User: An arginine on a helix near the target's C-terminus offers a positive charge beside a largely hydrophobic patch. The target is a RES domain-containing protein from Actinomycetes, and the design is a 63-residue minibinder.

Target: MTEYLPPPDPSRFPRLDDDHLRELGTGVSVGRIYFAGGRYPAPWDDFRWFGPTKSRFDHHLPPAGMHDDRAIMYLGAGLRDSRGRTMSVLETALVECFRDTGTVDARTDLPHLVLFTPVRPLRLLDLADSEWVTAAGGNAAISSGRRDISRQWATAIHAHYTGHHAVDGLIYTTSNKPANRSIALWERAVDALPARPAFNEPLDHLALRPAVETFAHRIGLSLIT

Starting binder: MARLPLDRDDDDYDYYLEAYRDDDGSSRLLLYYYDDDDDDDDDYVEIYEFYPDGTVTIRREPL

This is the structural model for those sequences.
Amino acid sequence: MTEYLPPPDPSRFPRLDDDHLRELGTGVSVGRIYFAGGRYPAPWDDFRWFGPTKSRFDHHLPPAGMHDDRAIMYLGAGLRDSRGRTMSVLETALVECFRDTGTVDARTDLPHLVLFTPVRPLRLLDLADSEWVTAAGGNAAISSGRRDISRQWATAIHAHYTGHHAVDGLIYTTSNKPANRSIALWERAVDALPARPAFNEPLDHLALRPAVETFAHRIGLSLIT
Amino acid sequence: MARLPLDRDDDDYDYYLEAYRDDDGSSRLLLYYYDDDDDDDDDYVEIYEFYPDGTVTIRREPL
């Protein structure tokens, strides 16, 4: 049985208040895996202006193509969980990057883990831990259901909340890892990226190896180093 | 349920990473190792410090 998420109806979107938002302060470590090599190498701070792709929260307007006003970066959030432990950005990044391929390939196209802290607080619409989704007429399938419907929600949210009420992106439950949080960070937050990251190394870096091996095994993925 | 396919004890540790850049141009990578059995005696953090001159130091501290 599949729970349906209805398409967004912006006339039902509530006026934003602070209880709908998650603020990520400048002390919160965030990160992602990106490909520094191969045919189309990217810098660590590259927002994706091409879309929409198959990614769940791409807010680009169809049809797929280059945009000059819509870009996205997906990140894992290093927030503390209910036990006071930091959520695993690396686990989030591995799931987001490699789940669909079945293999953590640490060689091809030179995947890198980048970790950084924002240079200003991020204002994120909280799809995981706030009442906003229900108030707007949605449900939990926004983070777990059909991706094409979730993308319609992302586009509608971006278009609806502008000006003084604009948000920097979305924070949501990481697919298949409910204790983790993922961020869909929008072009509105390009100024929040530091000039230099705190960590930016190949995914097969020796410091990362025990964690990458453990997470790949735990999530049922093969590992190529 | 039987533990397969291998004898590795990935259930023994959870791993968490965070990293920070300091004002002097150095940076720190913190790797938290939490034992899954809730025995806090085995928890530790491994701290890499990367200095602008290219040196790297590594230390471990109990949590």
């Amino acid at each position: 049985m599949t729970e349906y998420l209805p398409p967004p109806d912006p006339s039902r979107f509530p006026r934003l208040d602070d209880d709908h938002l998650r603020e990520l302060g400048t002390g919160v470590s965030v990160g992602r895996i990106y490909f520094a090599g191969g045919r189309y190498p990217a810098p660590w701070d590259d927002f994706r202006w091409f879309g929409p792709t198959k990614s769940r929260f791409d807010h680009h307007l169809p049809p797929a193509g280059m945009h000059d006003d819509r870009a996205i970066m997906y990140l894992g959030a290093g927030l503390r969980d209910s036990r006071g432990r930091t959520m695993s950005v690396l686990e989030t990044a591995l799931v987001e990057c490699f789940r669909d391929t079945g293999t953590v390939d640490a060689r091809t196209d030179l995947p890198h883990l980048v970790l950084f802290t924002p240079v200003r607080p991020l204002r994120l619409l909280d799809l995981a831990d706030s009442e906003w989704v229900t108030a707007a007429g949605g449900n939990a399938a926004i983070s777990s259901g059909r991706r094409d419907i979730s993308r319609q929600w992302a586009t509608a949210i971006h278009a609806h909340y502008t000006g003084h009420h604009a948000v920097d992106g979305l924070i949501y439950t990481t697919s298949n890892k409910p204790a983790n949080r993922s961020i869909a960070l929008w072009e509105r937050a390009v100024d929040a990226l530091p000039a230099r990251p705190a960590f930016n190394e190949p995914l097969d870096h020796l410091a990362l190896r025990p964690a990458v091996e453990t997470f790949a095994h735990r999530i049922g993925l093969s590992l190529i180093t | 349920m039987a533990r397969l396919p291998l004898d590795r004890d990935d259930d023994d540790y959870d791993y968490y990473l965070e990293a920070y850049r300091d004002d002097d141009g150095s940076s720190r990578l913190l790797l938290y190792y939490y034992d899954d059995d809730d025995d806090d005696d085995d928890d530790y953090v491994e701290i890499y410090e990367f200095y602008p001159d290219g040196t790297v130091t590594i230390r471990r501290e109990p949590l």

How do they meet?

Expert: All structures and binding outcomes here come from a prediction model, and none is measured. That arginine, target R218, forms a salt bridge with binder D14. The binder's first strand runs across the site, setting Y15 against target P210, A211, T214 and F215, L17 against target L90, and A19 against target L115 and A198. This design is the initial reference, and any variant that beats the reference replaces it.

User: What do D11E and F50W do in the binder?

Expert: They are predicted to be harmless, and the reference stays. Loop residue D11 only grazes target R218, whereas E11 makes a backbone hydrogen bond with it. On the third strand, either ring at position 50 rests on target F199.

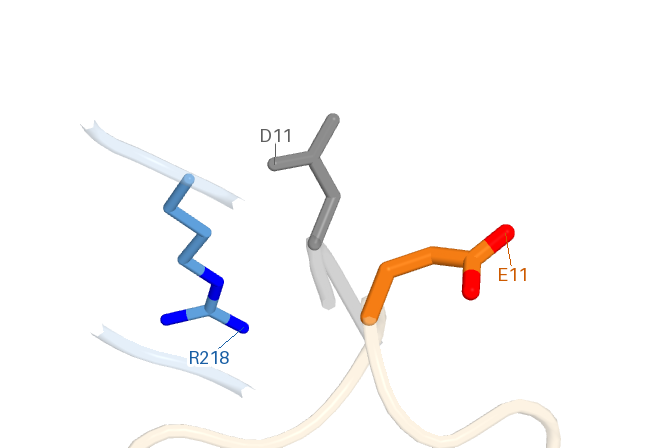
Binder D11E beside target R218, with the old side chain gray, the new one orange and the target residue blue. Here and below, any dashes link polar atoms that lie close in one sampled model; the description keeps to bonds found in a majority of the models.

User: And L6V with E18K?

Expert: Predicted affinity falls sharply. Binder L6, in a loop, has no lasting target contact, while E18, on the first strand, brushes target S29, R80, T86 and L115. The variant cannot be placed reliably. Lysine may be repelled by R80, but the pair does not isolate that effect.

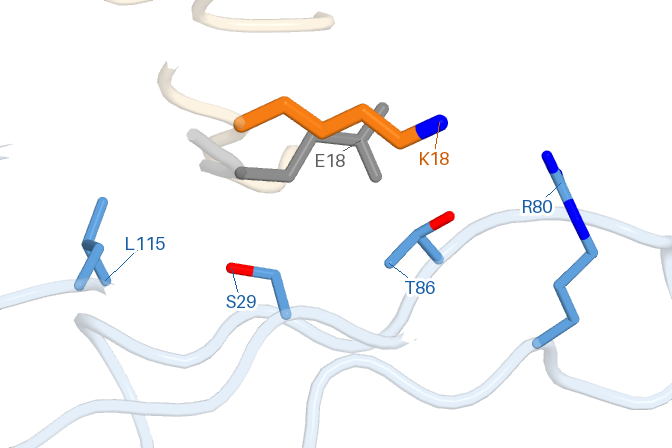
Binder E18K with target S29, R80, T86 and L115.

User: What about D36E and D40E?

Expert: The variant comes out level and is not kept. Binder D40 skims target R85, while D36 and both new glutamates make no consistent contact. These loop substitutions preserve the charge, which may be why little changes.

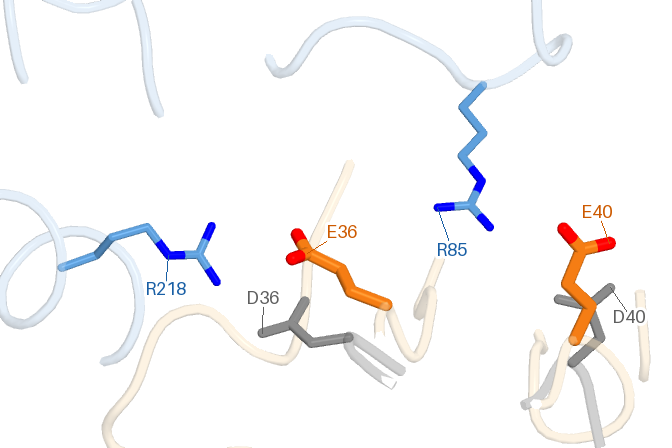
Binder D36E and D40E with target R85 and R218.

User: How does E18N fare alone?

Expert: It is expected to be a weaker binder. The glutamate's light contacts give way to an uncertain pose. Asparagine and lysine both remove a negative charge near target R80, so that charge probably matters more than the faint contacts suggest.

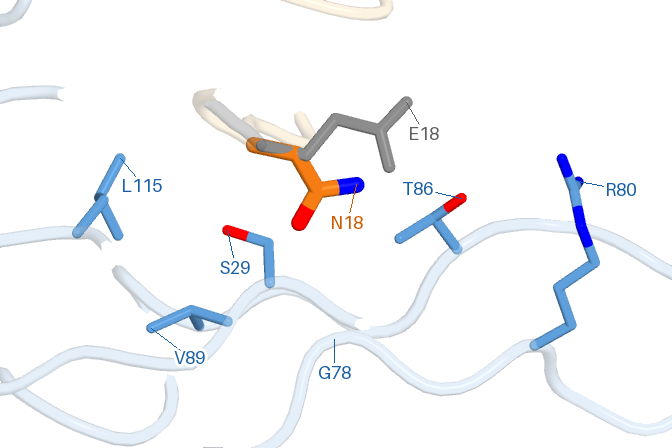
Binder E18N among target S29, G78, R80, T86, V89 and L115.

User: What happens with Y20W and Y34D?

Expert: The variant comes out far behind in the prediction. In the reference, binder Y20 lies on target T117, and Y34, on the second strand, lies on target R85. Afterwards there is no dependable pose. Tryptophan may be too bulky, or aspartate too short to replace the ring's packing; either could be responsible.

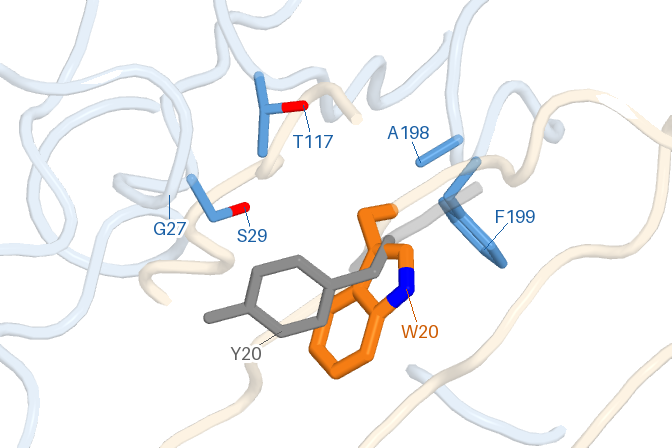
Binder Y20W, laid onto the earlier pose, with target G27, S29, T117, A198 and F199.

User: And A19I?

Expert: It is predicted to be very harmful. Binder A19 nestles against target L115 and A198 and makes a backbone hydrogen bond to target S29. With isoleucine, the model finds no convincing placement. A branched side chain probably lacks room where the strand approaches the target so closely.

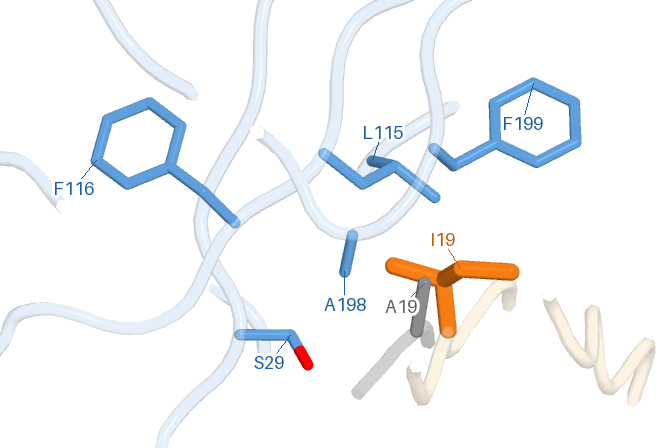
Binder A19I with target S29, L115, F116, A198 and F199.

User: What does Y48W do?

Expert: Predicted affinity rises, and this variant becomes the reference. On the binder's third strand, tyrosine rests on target A207 alone, while tryptophan also covers H205 and L206. The broader ring seems to bury more of this surface at the start of a target helix.

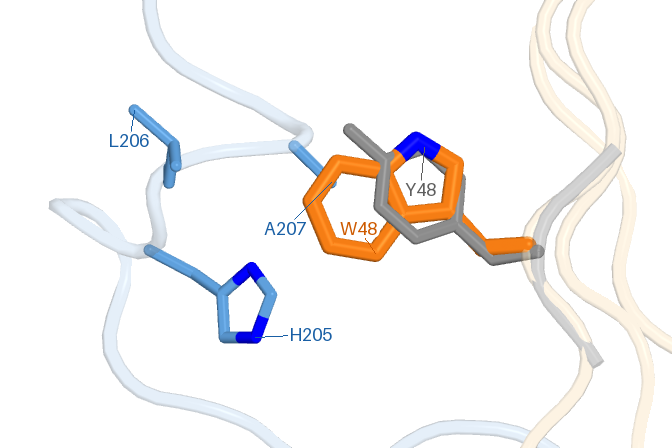
Binder Y48W against target H205, L206 and A207.

User: From there, what about D10S with W48F?

Expert: That is far inferior by the score, so W48 stays. In the reference, binder D10 just reaches target T214, and W48 spans target H205 to A207; the variant has no trustworthy pose. A smaller ring may lose packing, but the similarly sized tyrosine supports a pose, so the loop serine may share the blame.

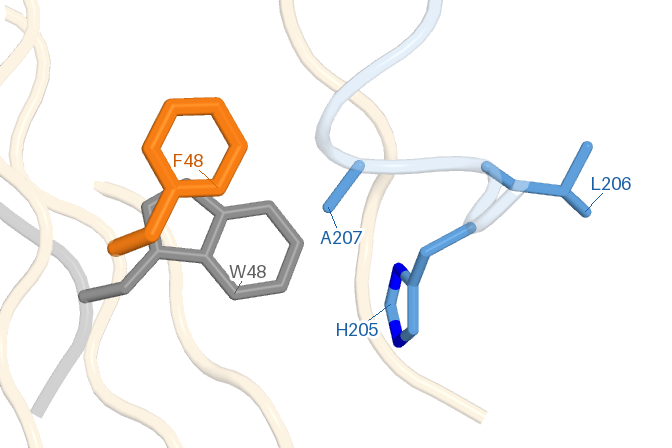
Binder W48F with target H205, L206 and A207.

User: How about Y15W and Y16A?

Expert: The pair is predicted to be helpful, and both carry forward. Binder W15 keeps the tyrosine's contacts with target A211, T214 and F215. Relative to the reference, it adds target P210 and a backbone hydrogen bond to target S88. Binder A16 still touches target T86 and S88 but gives up M87. Elsewhere, binder Y34 gains a hydrogen bond to the backbone of target T86, and binder R21 loses its bond to that of target P197. A larger ring with a smaller neighbor may seat the strand better, though neither earns separate credit.

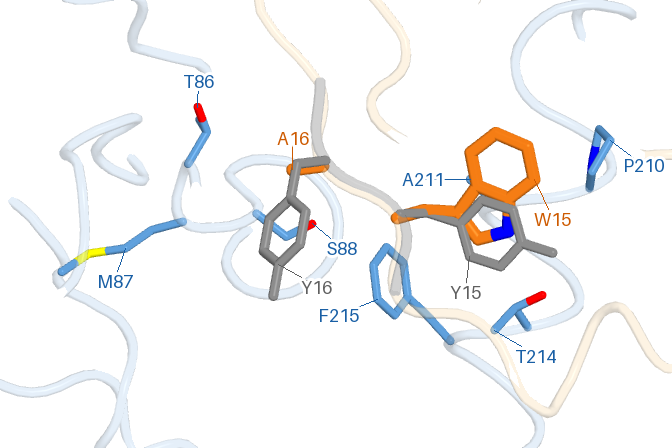
Binder Y15W and Y16A with target T86, M87, S88, P210, A211, T214 and F215.

User: What comes of D11E, D14F and Y34E together?

Expert: Predicted affinity is about unchanged, and the reference stands. Binder E11 drifts out of contact with target R218. Binder F14 trades the salt bridge to R218 for a backbone hydrogen bond and packing on target A211 and F215. Binder E34 stays against target R85 and forms a salt bridge with it, but loses the bond to target T86.

Binder W15 shifts from target P210 and A211 to R85, binder Y13 loses its backbone bond to R218, and binder P5 and R8 meet target L206 and P210, respectively. The gains and losses appear to cancel.

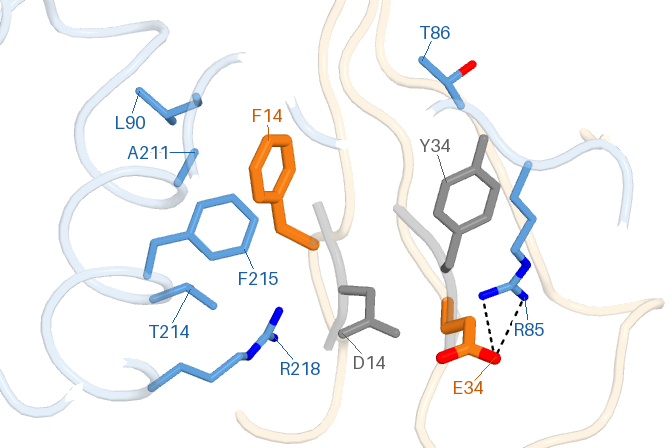
Binder D14F and Y34E with target R85, T86, L90, A211, T214, F215 and R218.

User: And D10A with Y13F?

Expert: The variant ties with the reference and is set aside. Binder A10 lightly touches target T214 and R218, where D10 has no stable contact. Position 13 keeps its backbone hydrogen bond to R218, which needs no tyrosine hydroxyl. Binder R3 picks up target L206, A207 and P210, without evident benefit.

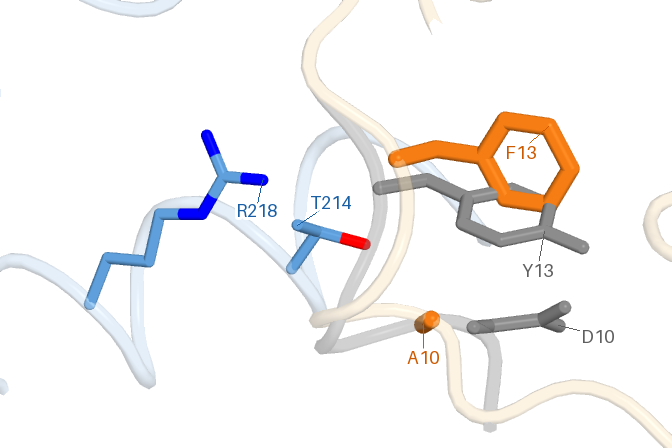
Binder Y13F and D10A with target T214 and R218.

User: What about D11M?

Expert: It is predicted to be harmless, but is not adopted. Methionine, like aspartate, only grazes target R218, suggesting that this loop position contributes little in this reference.

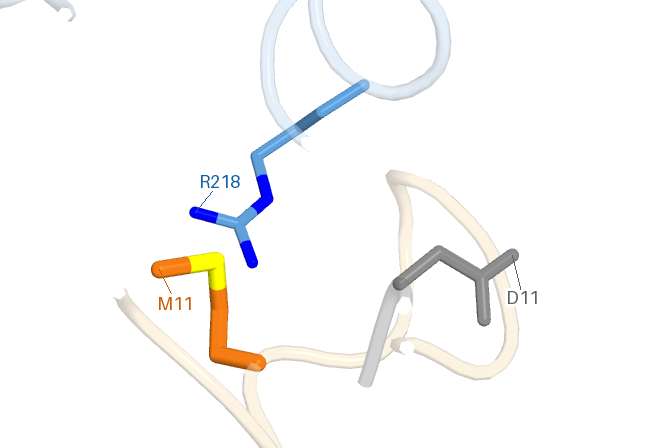
Binder D11M near target R218, with the old binder laid onto the new pose.

User: How do Y20F and Y33M fare?

Expert: They come out ahead in the prediction, giving a new reference. Binder F20 remains on target T117 but loses the tyrosine's hydrogen bond to the backbone of target G27. Binder position 33, on the second strand, has no persistent target contact either way. These contacts do not explain the gain.

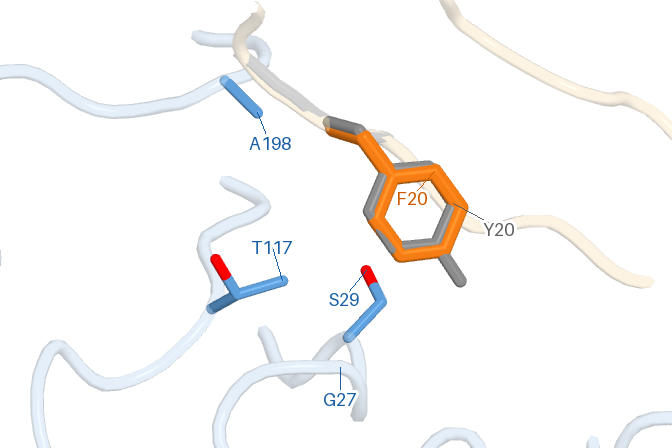
Binder Y20F with target G27, S29, T117 and A198.

User: What does D14R do?

Expert: The variant is expected to be a much weaker binder. The salt bridge with target R218 disappears, binder R14 finds no steady partner, and the pose changes. Repulsion between the arginines is a plausible cause. The variant containing F14 also loses the bridge, but it brings in no positive charge and gains packing.

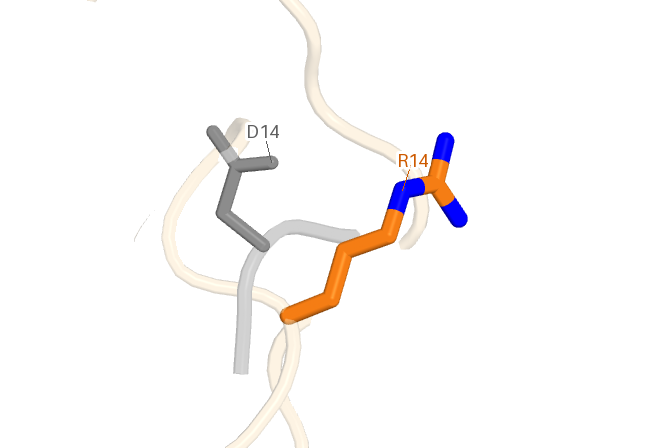
Binder D14R, with the old binder laid onto the new pose and no target residue near enough to draw.

User: What about D10A and Y13F together with L31V?

Expert: This variant is superior by the score and becomes the reference. Binder A10 makes a backbone hydrogen bond to target T214 that D10 lacks, F13 retains the backbone bond to target R218, and binder D11 gains a salt bridge with R218. On the second strand, V31 merely brushes target A207, as leucine does. Since D10A and Y13F are neutral on an earlier reference, the gain may depend on V31, on the intervening F20 and M33, or on their combination.

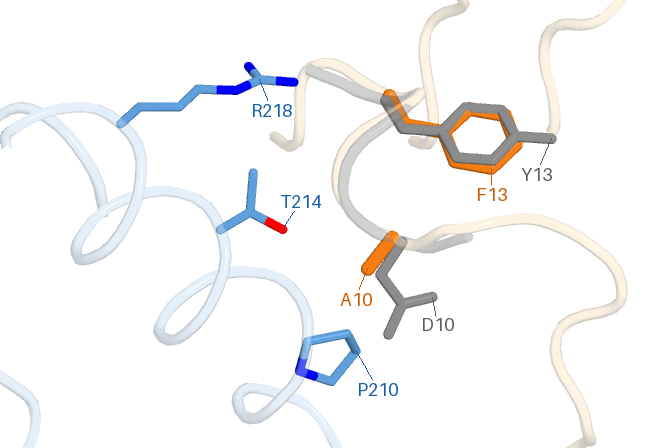
Binder Y13F and D10A with target P210, T214 and R218.

User: And T55S with V56E?

Expert: Predicted affinity holds steady, and the reference is retained. Both positions lie on the binder's fourth strand, without sustained target contact before or after.

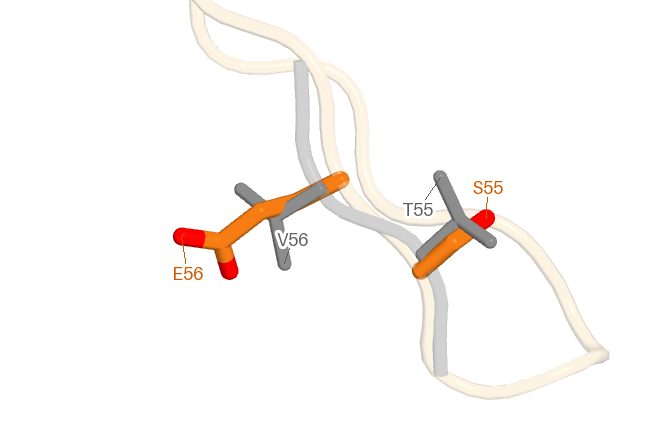
Binder T55S and V56E, with no target residue near enough to draw.

User: Which design is best overall, and what does this target want?

Expert: The best carries D10A, Y13F, Y15W, Y16A, Y20F, L31V, Y33M and Y48W. It comes out far ahead of the start in the prediction, with a confidently modelled interface.

Final binder: MARLPLDRDADDFDWALEAFRDDDGSSRLLVYMYDDDDDDDDDYVEIWEFYPDGTVTIRREPL

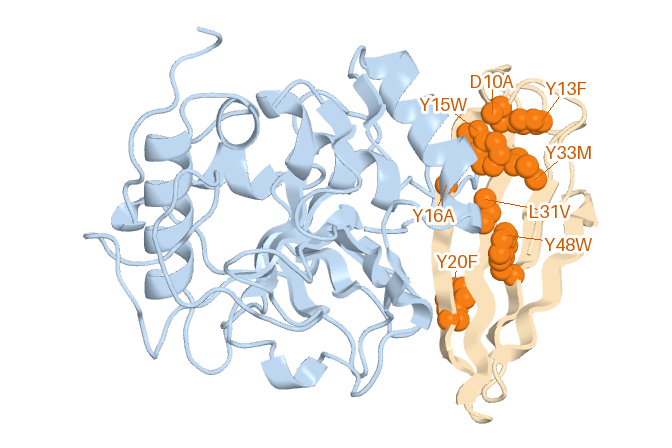
The whole final complex, with the target pale blue, the binder pale orange and side chains that differ from the start as orange spheres.

The predictions favor a first strand held by backbone hydrogen bonds to target S29, S88 and R218, with side chains sized to each patch. Binder W15 covers target P210, A211 and T214, next to a small A16. Binder L17 meets target L90, A19 fits against target L115 and A198, and F20 lies on target T117. Beyond that strand, they favor tryptophan at binder position 48 over target H205 to A207, while hydrophobic binder L29 and F50 cover target F199.

Around this packing, acidic side chains answer the target's arginines: binder D11, D14 and D36 pair with R218, binder E18 with R80, and binder D40 and D43 with R85. The predictions argue against a bulky residue at binder position 19, a positive charge at 14 and loss of the acid at 18. They also disfavor Y20W with Y34D and D10S with W48F, though that evidence applies only to the pairs.